Interviewer: What is the target, and where is its site?

Designer: It is a DUF86 domain-containing protein from Alphaproteobacteria. The site is mostly helical, a hydrophobic patch bordered by charged residues.

Interviewer: The target sequence is: MVRRSHRLRLLDMAAQMAAIEAAVAGRDADALRQDWLLRSAVERGVEVISEASRHLDPALTAAHPEVPWRRVADIGNWMRHAYEQVDPALILAVVTDHFPALAHAVSVMLAQTPED

The starting binder, a nanobody, is: QVQLVESGGGLVQAGGSLRLSCAASGRTSDLFNMGWFRQAQGKEREFVATISLIVNRIYYTNSVKGRFTISRDDATNTVYLQMNSLKPEDTAIYYCAANNNPNLSGVYSASNYVYWGQGTQVTVSS

Here is the predicted structure of the unmutated complex.
């Protein structure tokens, strides 16, 4: 039961990361600064990924120390409580710095988490 | 509220090394950057180095690049400053500082840091 809920969470994380990476590909911070809708969508996606990461089984996250799980989790908390616009350079830095390792870890976890 | 406690200062000969530590306690989940400023006698406090706690970003003032290395230990909420090839000009009180503002372009200004340690003296003799 817990493994099935985990799998759906992992699939959602993978889909969100892929969508965000595609949406920001080839863009810099100025591009996001000028496109409010794109920036807002990416911010929301990063928040969703961060929240989902907080609910992963500790045994699974412990197998992937290359991902800074505490830091990934903290970004969602920071974004929910920010009093100002989120800096587009920060949004891109999160994608650039964390998504490759996180996406890889999620893909490995999915291969190890069968539907049954 | 966050408390910062520095350690590792002292007296060292030119060319020597010291390692400063800064342990953060309290509501540390809201912190975005932690770093070091220094203040030599008769001078204003100046930026030395900062590390982001959220992304893979590290910042140094030009005069310490290649000699100082900032690092972090997420498990203990501790930031380190490894200072190698020390010069008499590095003599100062070193202050740990932290902020909860994610402004990546603001890391160089002391006014963007809200939490400060007590300072630790580093003295480099010639």
């Amino acid at each position: 039961m817990v493994r099935r809920s985990h799998r759906l969470r992992l699939l959602d994380m993978a889909a969100q990361m892929a969508a965000i990476e595609a949406a920001v590909a080839g863009r810099d911070a100025d591009a996001l600064r000028q496109d409010w809708l794109l920036r807002s969508a990416v911010e929301r996606g990063v928040e969703v990924i961060s929240e989902a990461s907080r609910h992963l089984d500790p045994a699974l996250t412990a197998a992937h120390p290359e991902v800074p799980w505490r830091r990934v989790a903290d970004i969602g908390n920071w974004m929910r409580h920010a009093y100002e616009q989120v800096d587009p350079a920060l949004i891109l830095a999160v994608v650039t710095d964390h998504f490759p390792a996180l996406a890889h870890a999620v893909s490995v976890m999915l291969a190890q988490t069968p539907e049954d | 509220q966050v408390q910062l406690v520095e350690s590792g200062g002292g007296l060292v000969q030119a060319g020597g090394s010291l390692r400063l530590s800064c342990a953060a306690s309290g509501r540390t989940s809201d912190l975005f950057n932690m770093g070091w400023f220094r203040q030599a006698q008769g001078k204003e406090r100046e930026f030395v180095a900062t590390i982001s706690l959220i992304v893979n970003r590290i910042y140094y003032t030009n005069s310490v690049k290649g000699r100082f290395t900032i690092s972090r230990d997420d498990a203990t909420n501790t930031v380190y400053l490894q200072m190698n090839s020390l010069k008499p000009e590095d003599t100062a009180i070193y202050y740990c500082a932290a902020n909860n503002n994610p402004n990546l372009s603001g890391v160089y200004s002391a006014s963007n840091y809200v939490y400060w340690g007590q300072g630790t003296q580093v003295t480099v003799s010639s």

Numbering runs sequentially along each chain, with no antibody scheme. How do the two meet?

Designer: Every structure and effect on binding here is a computed estimate, not a measurement. In the binder's CDR2 loop, Ile54 rests against target Ile75 and makes a backbone hydrogen bond to target His98. Binder Val55 covers target Leu90, Ala93 and Val94, while binder Asn56 meets target Asp97. In CDR3, Pro102 touches target Trp78, and Leu104 touches target Ala89 and Leu90. Framework Asp74 engages target Arg70 and Arg71.

Interviewer: What does the substitution Ile54Pro do to binding?

Designer: It impairs predicted binding. The candidate has no reliable pose in which to trace the old contacts with target Ile75 and His98. Proline restricts the backbone and lacks an amide hydrogen, so it may distort CDR2.

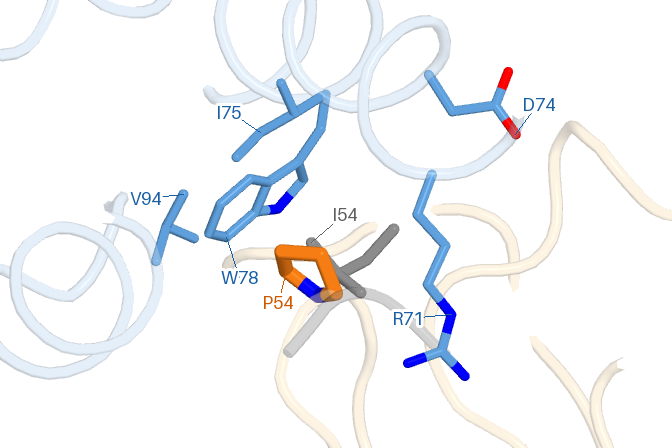
Ile54Pro near target Arg71, Ile75 and Val94, with the old side chain gray, the new one orange and target residues blue. Only one of the repeated predictions is pictured each time, with dashes for its possible hydrogen bonds; the text counts only contacts that most of the models share.

Interviewer: How does predicted affinity change with Val55Arg+Asn56Lys?

Designer: Predicted affinity falls, and the binder's placement becomes uncertain. Arginine may be too long and charged for valine's hydrophobic seat on target Leu90, Ala93 and Val94, but this candidate alone cannot separate the two substitutions.

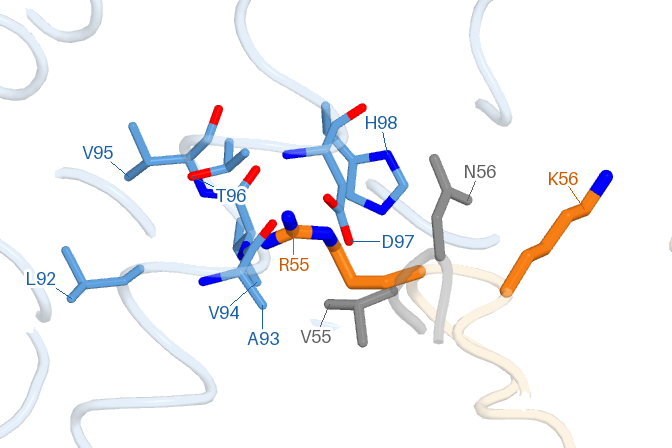
Val55Arg+Asn56Lys laid onto the earlier pose, near target Ala93, Val94 and Asp97.

Interviewer: Claim: Asn100Trp+Leu104His is predicted to bind better than the running best. Agree or disagree?

Designer: Disagree; it is predicted to be about equal. Binder Asn100 has no consistent partner, while Leu104 lies against target Ala89 and Leu90. Neither replacement can be placed reliably, so contacts don't explain the tie.

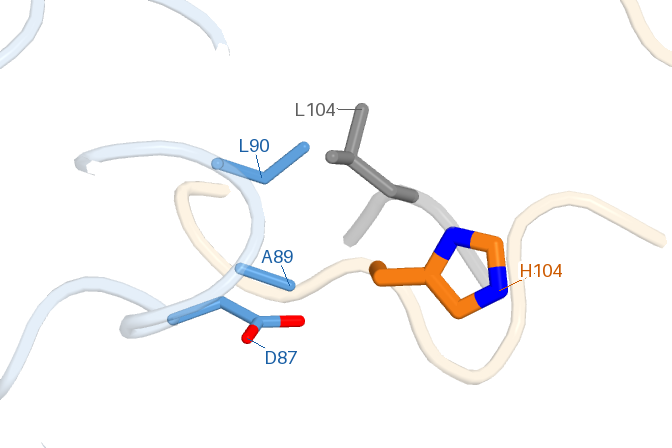
Leu104His beside target Asp87, Ala89 and Leu90.

Interviewer: Should Asn56Asp+Arg57Asn be avoided?

Designer: Yes, predicted binding drops. Originally, binder Asn56 makes a backbone hydrogen bond to target Asp97, which binder Arg57 grazes; the new arrangement is unclear. Adding a negative charge and removing a positive one beside that acid is plausibly unfavorable.

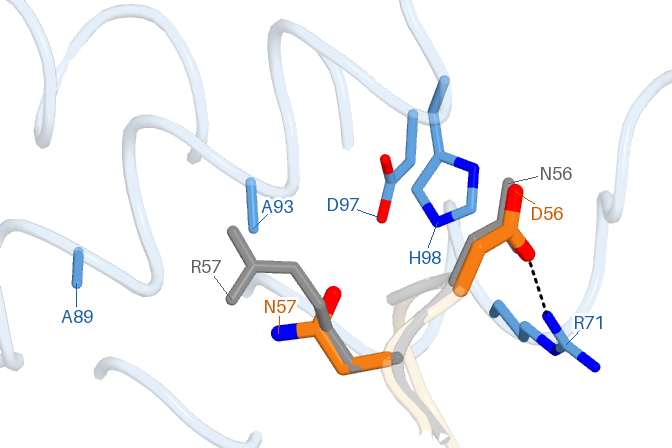
Asn56Asp+Arg57Asn near target Ala93, Asp97 and His98.

Interviewer: Explain what Ser29Arg does to binding.

Designer: It leaves predicted binding about unchanged. In CDR1, serine only brushes target Asp74 and Asn77. Arginine forms a salt bridge with that aspartate but also approaches the positive target Arg70, so attraction and repulsion may cancel.

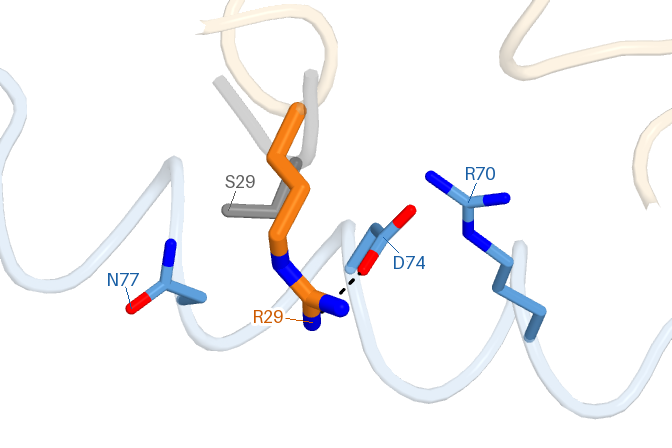
Ser29Arg with target Arg70, Asp74 and Asn77.

Interviewer: Describe the change in predicted affinity from Leu104Lys.

Designer: Predicted affinity holds steady. Lysine gives up leucine's contacts with target Ala89 and Leu90 without finding a lasting partner, and binder Val55 also loses target Leu90. That packing seems dispensable here.

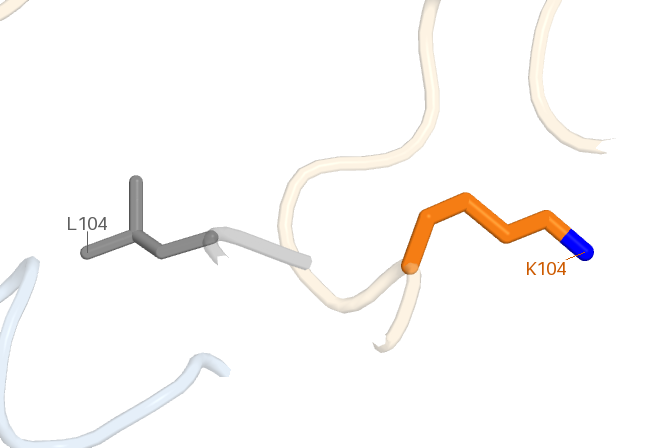
Leu104Lys, with the old binder laid onto the new pose and no target residue close enough to draw.

Interviewer: Suppose I claim Asn56Arg+Leu104Arg beats the running best. Do you agree?

Designer: I disagree; it is predicted to bind worse. The original residues touch target Asp97, Ala89 and Leu90, whereas the candidate has no dependable pose. Neither arginine can be singled out as the cause.

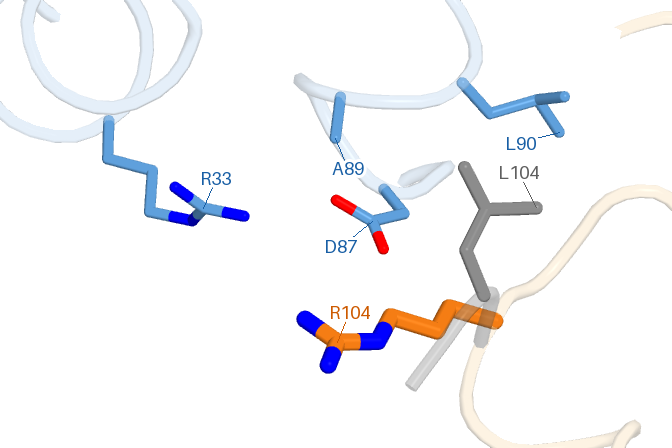
Leu104Arg near target Asp87, Ala89 and Leu90.

Interviewer: Is Ile54Glu one to avoid?

Designer: Yes, modelled binding drops, and the pose is in doubt. Isoleucine offers target Ile75 a hydrocarbon surface. Glutamate brings a charge that is probably costly to shield from water there.

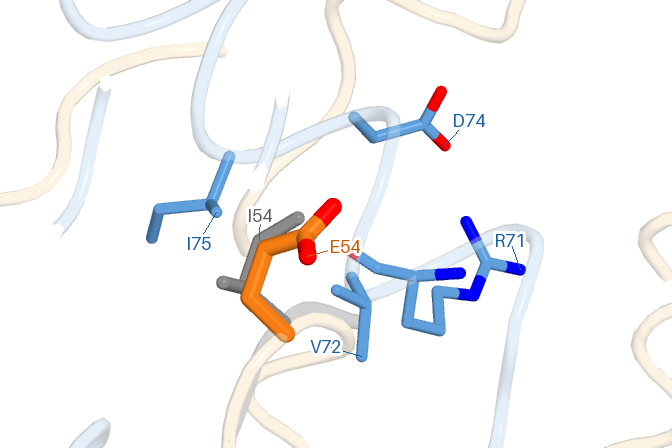
Ile54Glu laid onto the earlier pose, near target Arg71, Asp74 and Ile75.

Interviewer: What does Leu53Phe+Asn56Ser do?

Designer: It weakens predicted binding. Binder Leu53 only skims target Arg71, while binder Asn56 lies against target Asp97. The new contacts are uncertain, so the cause could be added bulk at 53, a shorter side chain at 56, or both.

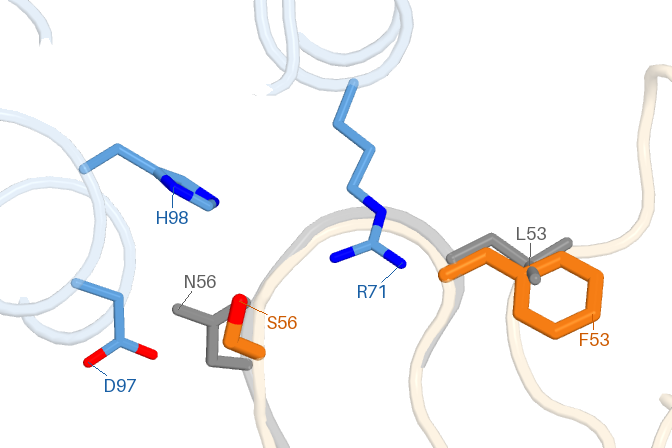
Leu53Phe+Asn56Ser with target Arg71, Asp97 and His98.

Interviewer: Where does predicted affinity go with Val55Thr?

Designer: Predicted affinity falls, and no clear pose emerges. Threonine keeps valine's branched shape but trades a methyl for a hydroxyl, which suggests that target Leu90, Ala93 and Val94 prefer a nonpolar partner.

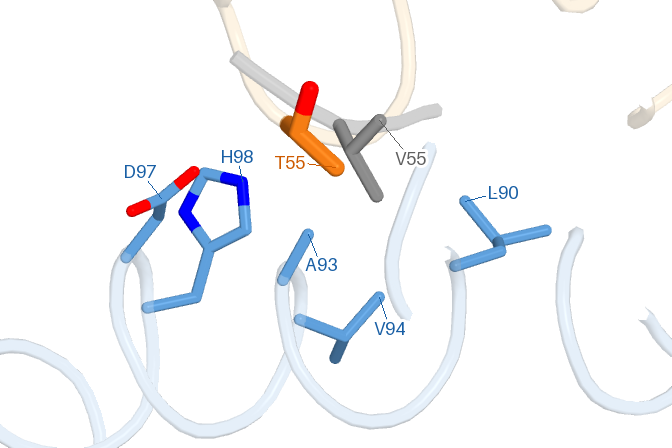
Val55Thr beside target Leu90, Ala93 and Val94.

Interviewer: Agree or disagree: Ile54Asn improves on the running best.

Designer: Disagree; its computed binding is worse. The pose with isoleucine against target Ile75 gives way to an uncertain one. Asparagine is neutral, so lost hydrophobic packing may explain both this result and glutamate's better than charge alone.

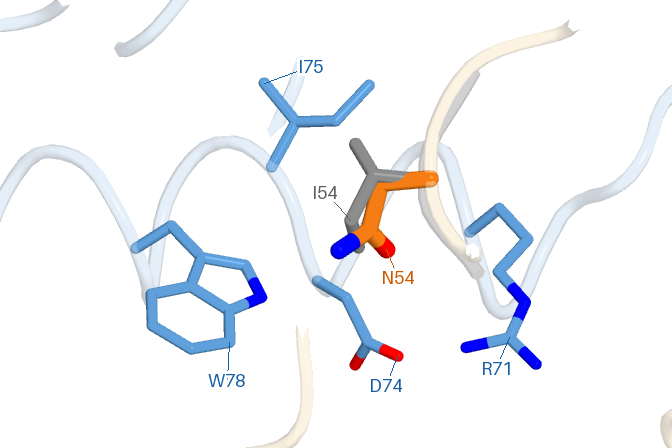
Ile54Asn near target Arg71, Ile75 and Trp78.

Interviewer: Should Ile54Glu+Asn56His be avoided?

Designer: Yes, predicted binding declines, with no trustworthy placement against target Ile75 or Asp97. Glutamate is already unfavorable alone. Histidine does not rescue it, and its own effect is unknown.

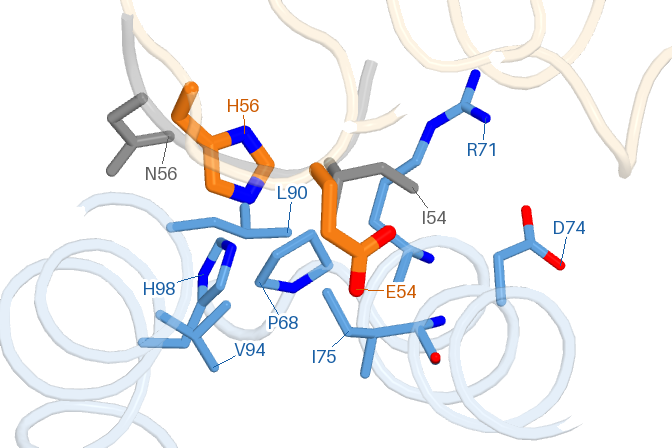
Ile54Glu+Asn56His laid onto the earlier pose, near target Ile75, Val94 and His98.

Interviewer: Explain what Asn56Lys does by itself.

Designer: It greatly enhances predicted binding and becomes the running best. Lysine keeps asparagine's packing and backbone hydrogen bond with target Asp97. Elsewhere, binder Phe32, Ile54 and Arg57 gain packing against target Asp74, Arg71 and Ala93 respectively, while the binder's own Asp74 loses its backbone hydrogen bond to target Arg70.

A positive charge near target Asp97 may help, but the local contacts are unchanged and don't explain so large a gain. Arginine at 56 fares poorly alongside Leu104Arg, so charge may not suffice. This result also points to Val55Arg as the liability in Val55Arg+Asn56Lys.

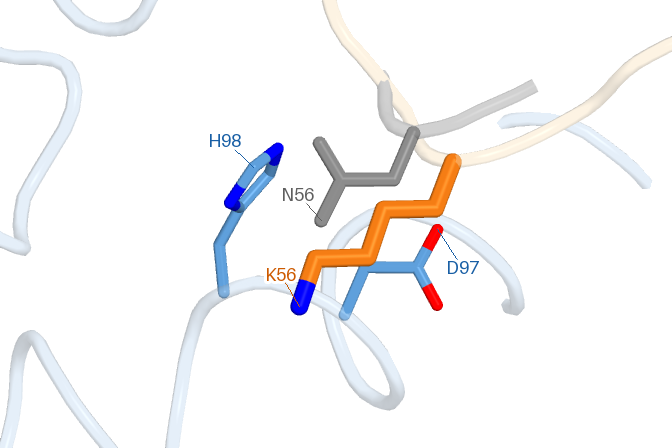
Asn56Lys beside target Asp97 and His98.

Interviewer: With Lys56 carried forward, how does Ser29Tyr change predicted affinity?

Designer: Predicted affinity falls sharply. Serine now lightly touches target Arg70 and Asp74, and with tyrosine the binder has no settled placement. Since flexible arginine is tolerated in the starting design, the rigid ring may be hard to accommodate, though the background also differs.

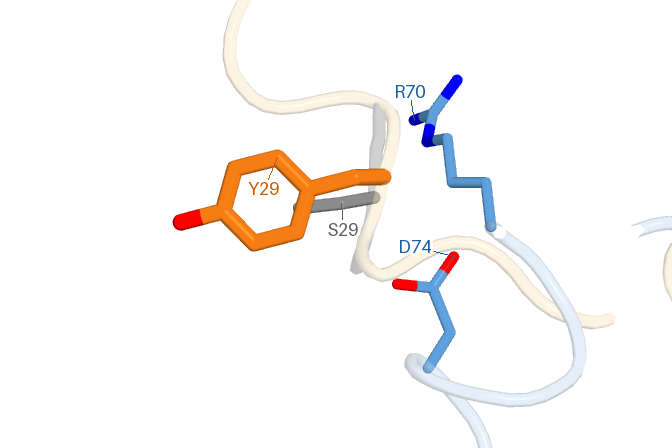
Ser29Tyr laid onto the earlier pose, near target Arg70 and Asp74.

Interviewer: Claim: Ile54Phe is predicted to bind better than the running best. Agree?

Designer: Agree, it is predicted to bind better, and it is kept. Phenylalanine retains the packing on target Arg71 and Ile75 and the backbone hydrogen bond to His98, and adds packing against target Pro68, Val94 and His98. The larger hydrophobic ring presumably fills this pocket more fully.

Binder Ser29 and Asp30 gain packing and a salt bridge, respectively, with target Arg70, although Asp30 also nears the like-charged target Asp74. Binder Phe32 loses packing on target Trp78, binder Leu53 its backbone hydrogen bond to target Arg71, and binder Arg57 its salt bridge with target Asp97.

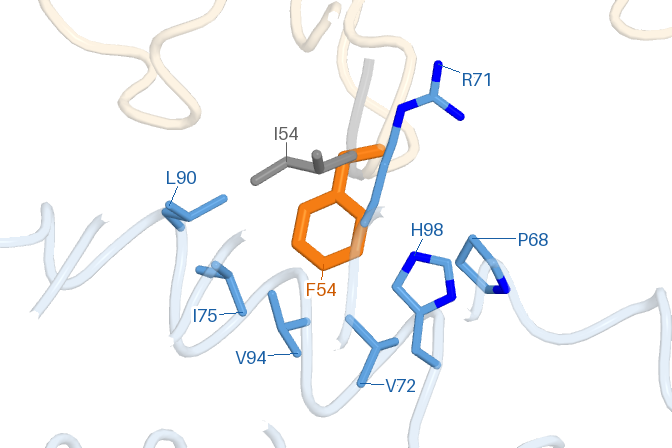
Ile54Phe among target Pro68, Arg71, Ile75, Val94 and His98.

Interviewer: On that background, should Thr28Pro+Leu104Phe be avoided?

Designer: No, it boosts predicted binding and becomes the running best. Binder Thr28 hardly reaches target Arg71, whereas Pro28 makes a backbone hydrogen bond to it. At 104, leucine touches target Leu90 and has a backbone hydrogen bond to target Asp87; phenylalanine drops that bond but lies across target Asp87, Ala89 and Leu90. Binder Ser105 also loses its backbone bond to that aspartate, and binder Val55 its contact with target Leu90. Proline may steady CDR1 and the ring may cover more surface, but neither earns the credit alone.

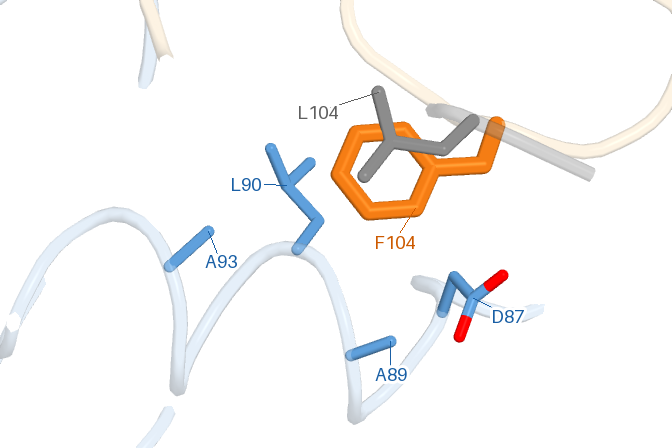
Leu104Phe with target Asp87, Ala89, Leu90 and Ala93.

Interviewer: Which design is best overall?

Designer: The one with Thr28Pro+Ile54Phe+Asn56Lys+Leu104Phe. It is predicted to bind far better than the start, with a confidently modelled interface.

Its sequence is: QVQLVESGGGLVQAGGSLRLSCAASGRPSDLFNMGWFRQAQGKEREFVATISLFVKRIYYTNSVKGRFTISRDDATNTVYLQMNSLKPEDTAIYYCAANNNPNFSGVYSASNYVYWGQGTQVTVSS

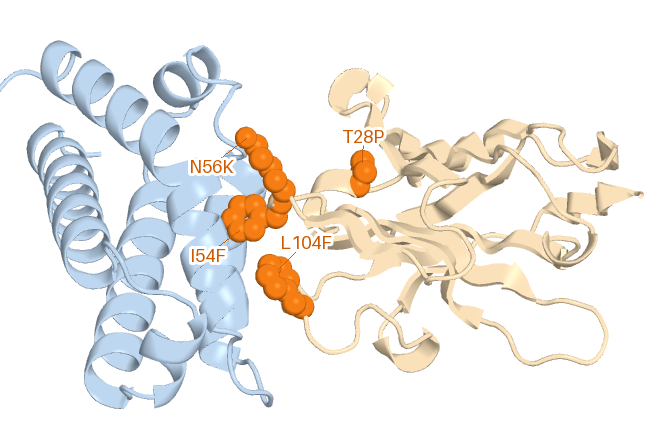
The final complex, with the target pale blue, the binder pale orange and side chains that differ from the start as orange spheres.

Interviewer: What does this target want from a binder?

Designer: The predictions favor an interface centered on CDR2: phenylalanine at 54 in the pocket around target Ile75 and Val94, small nonpolar valine at 55 against target Ala93 and Val94, and lysine at 56 beside target Asp97. On one flank, CDR1 engages target Arg70, Arg71 and Asp74. On the other, binder Asn101, Pro102 and Asn103 gather on target Trp78, with both asparagines hydrogen bonding to target Glu84. Binder Pro28 and Phe104 are favored as a pair, though 104 is fairly tolerant.

The predictions argue against proline or polar side chains at binder position 54, polar or charged ones at 55, tyrosine at 29, and the paired shift toward negative charge at 56 and 57.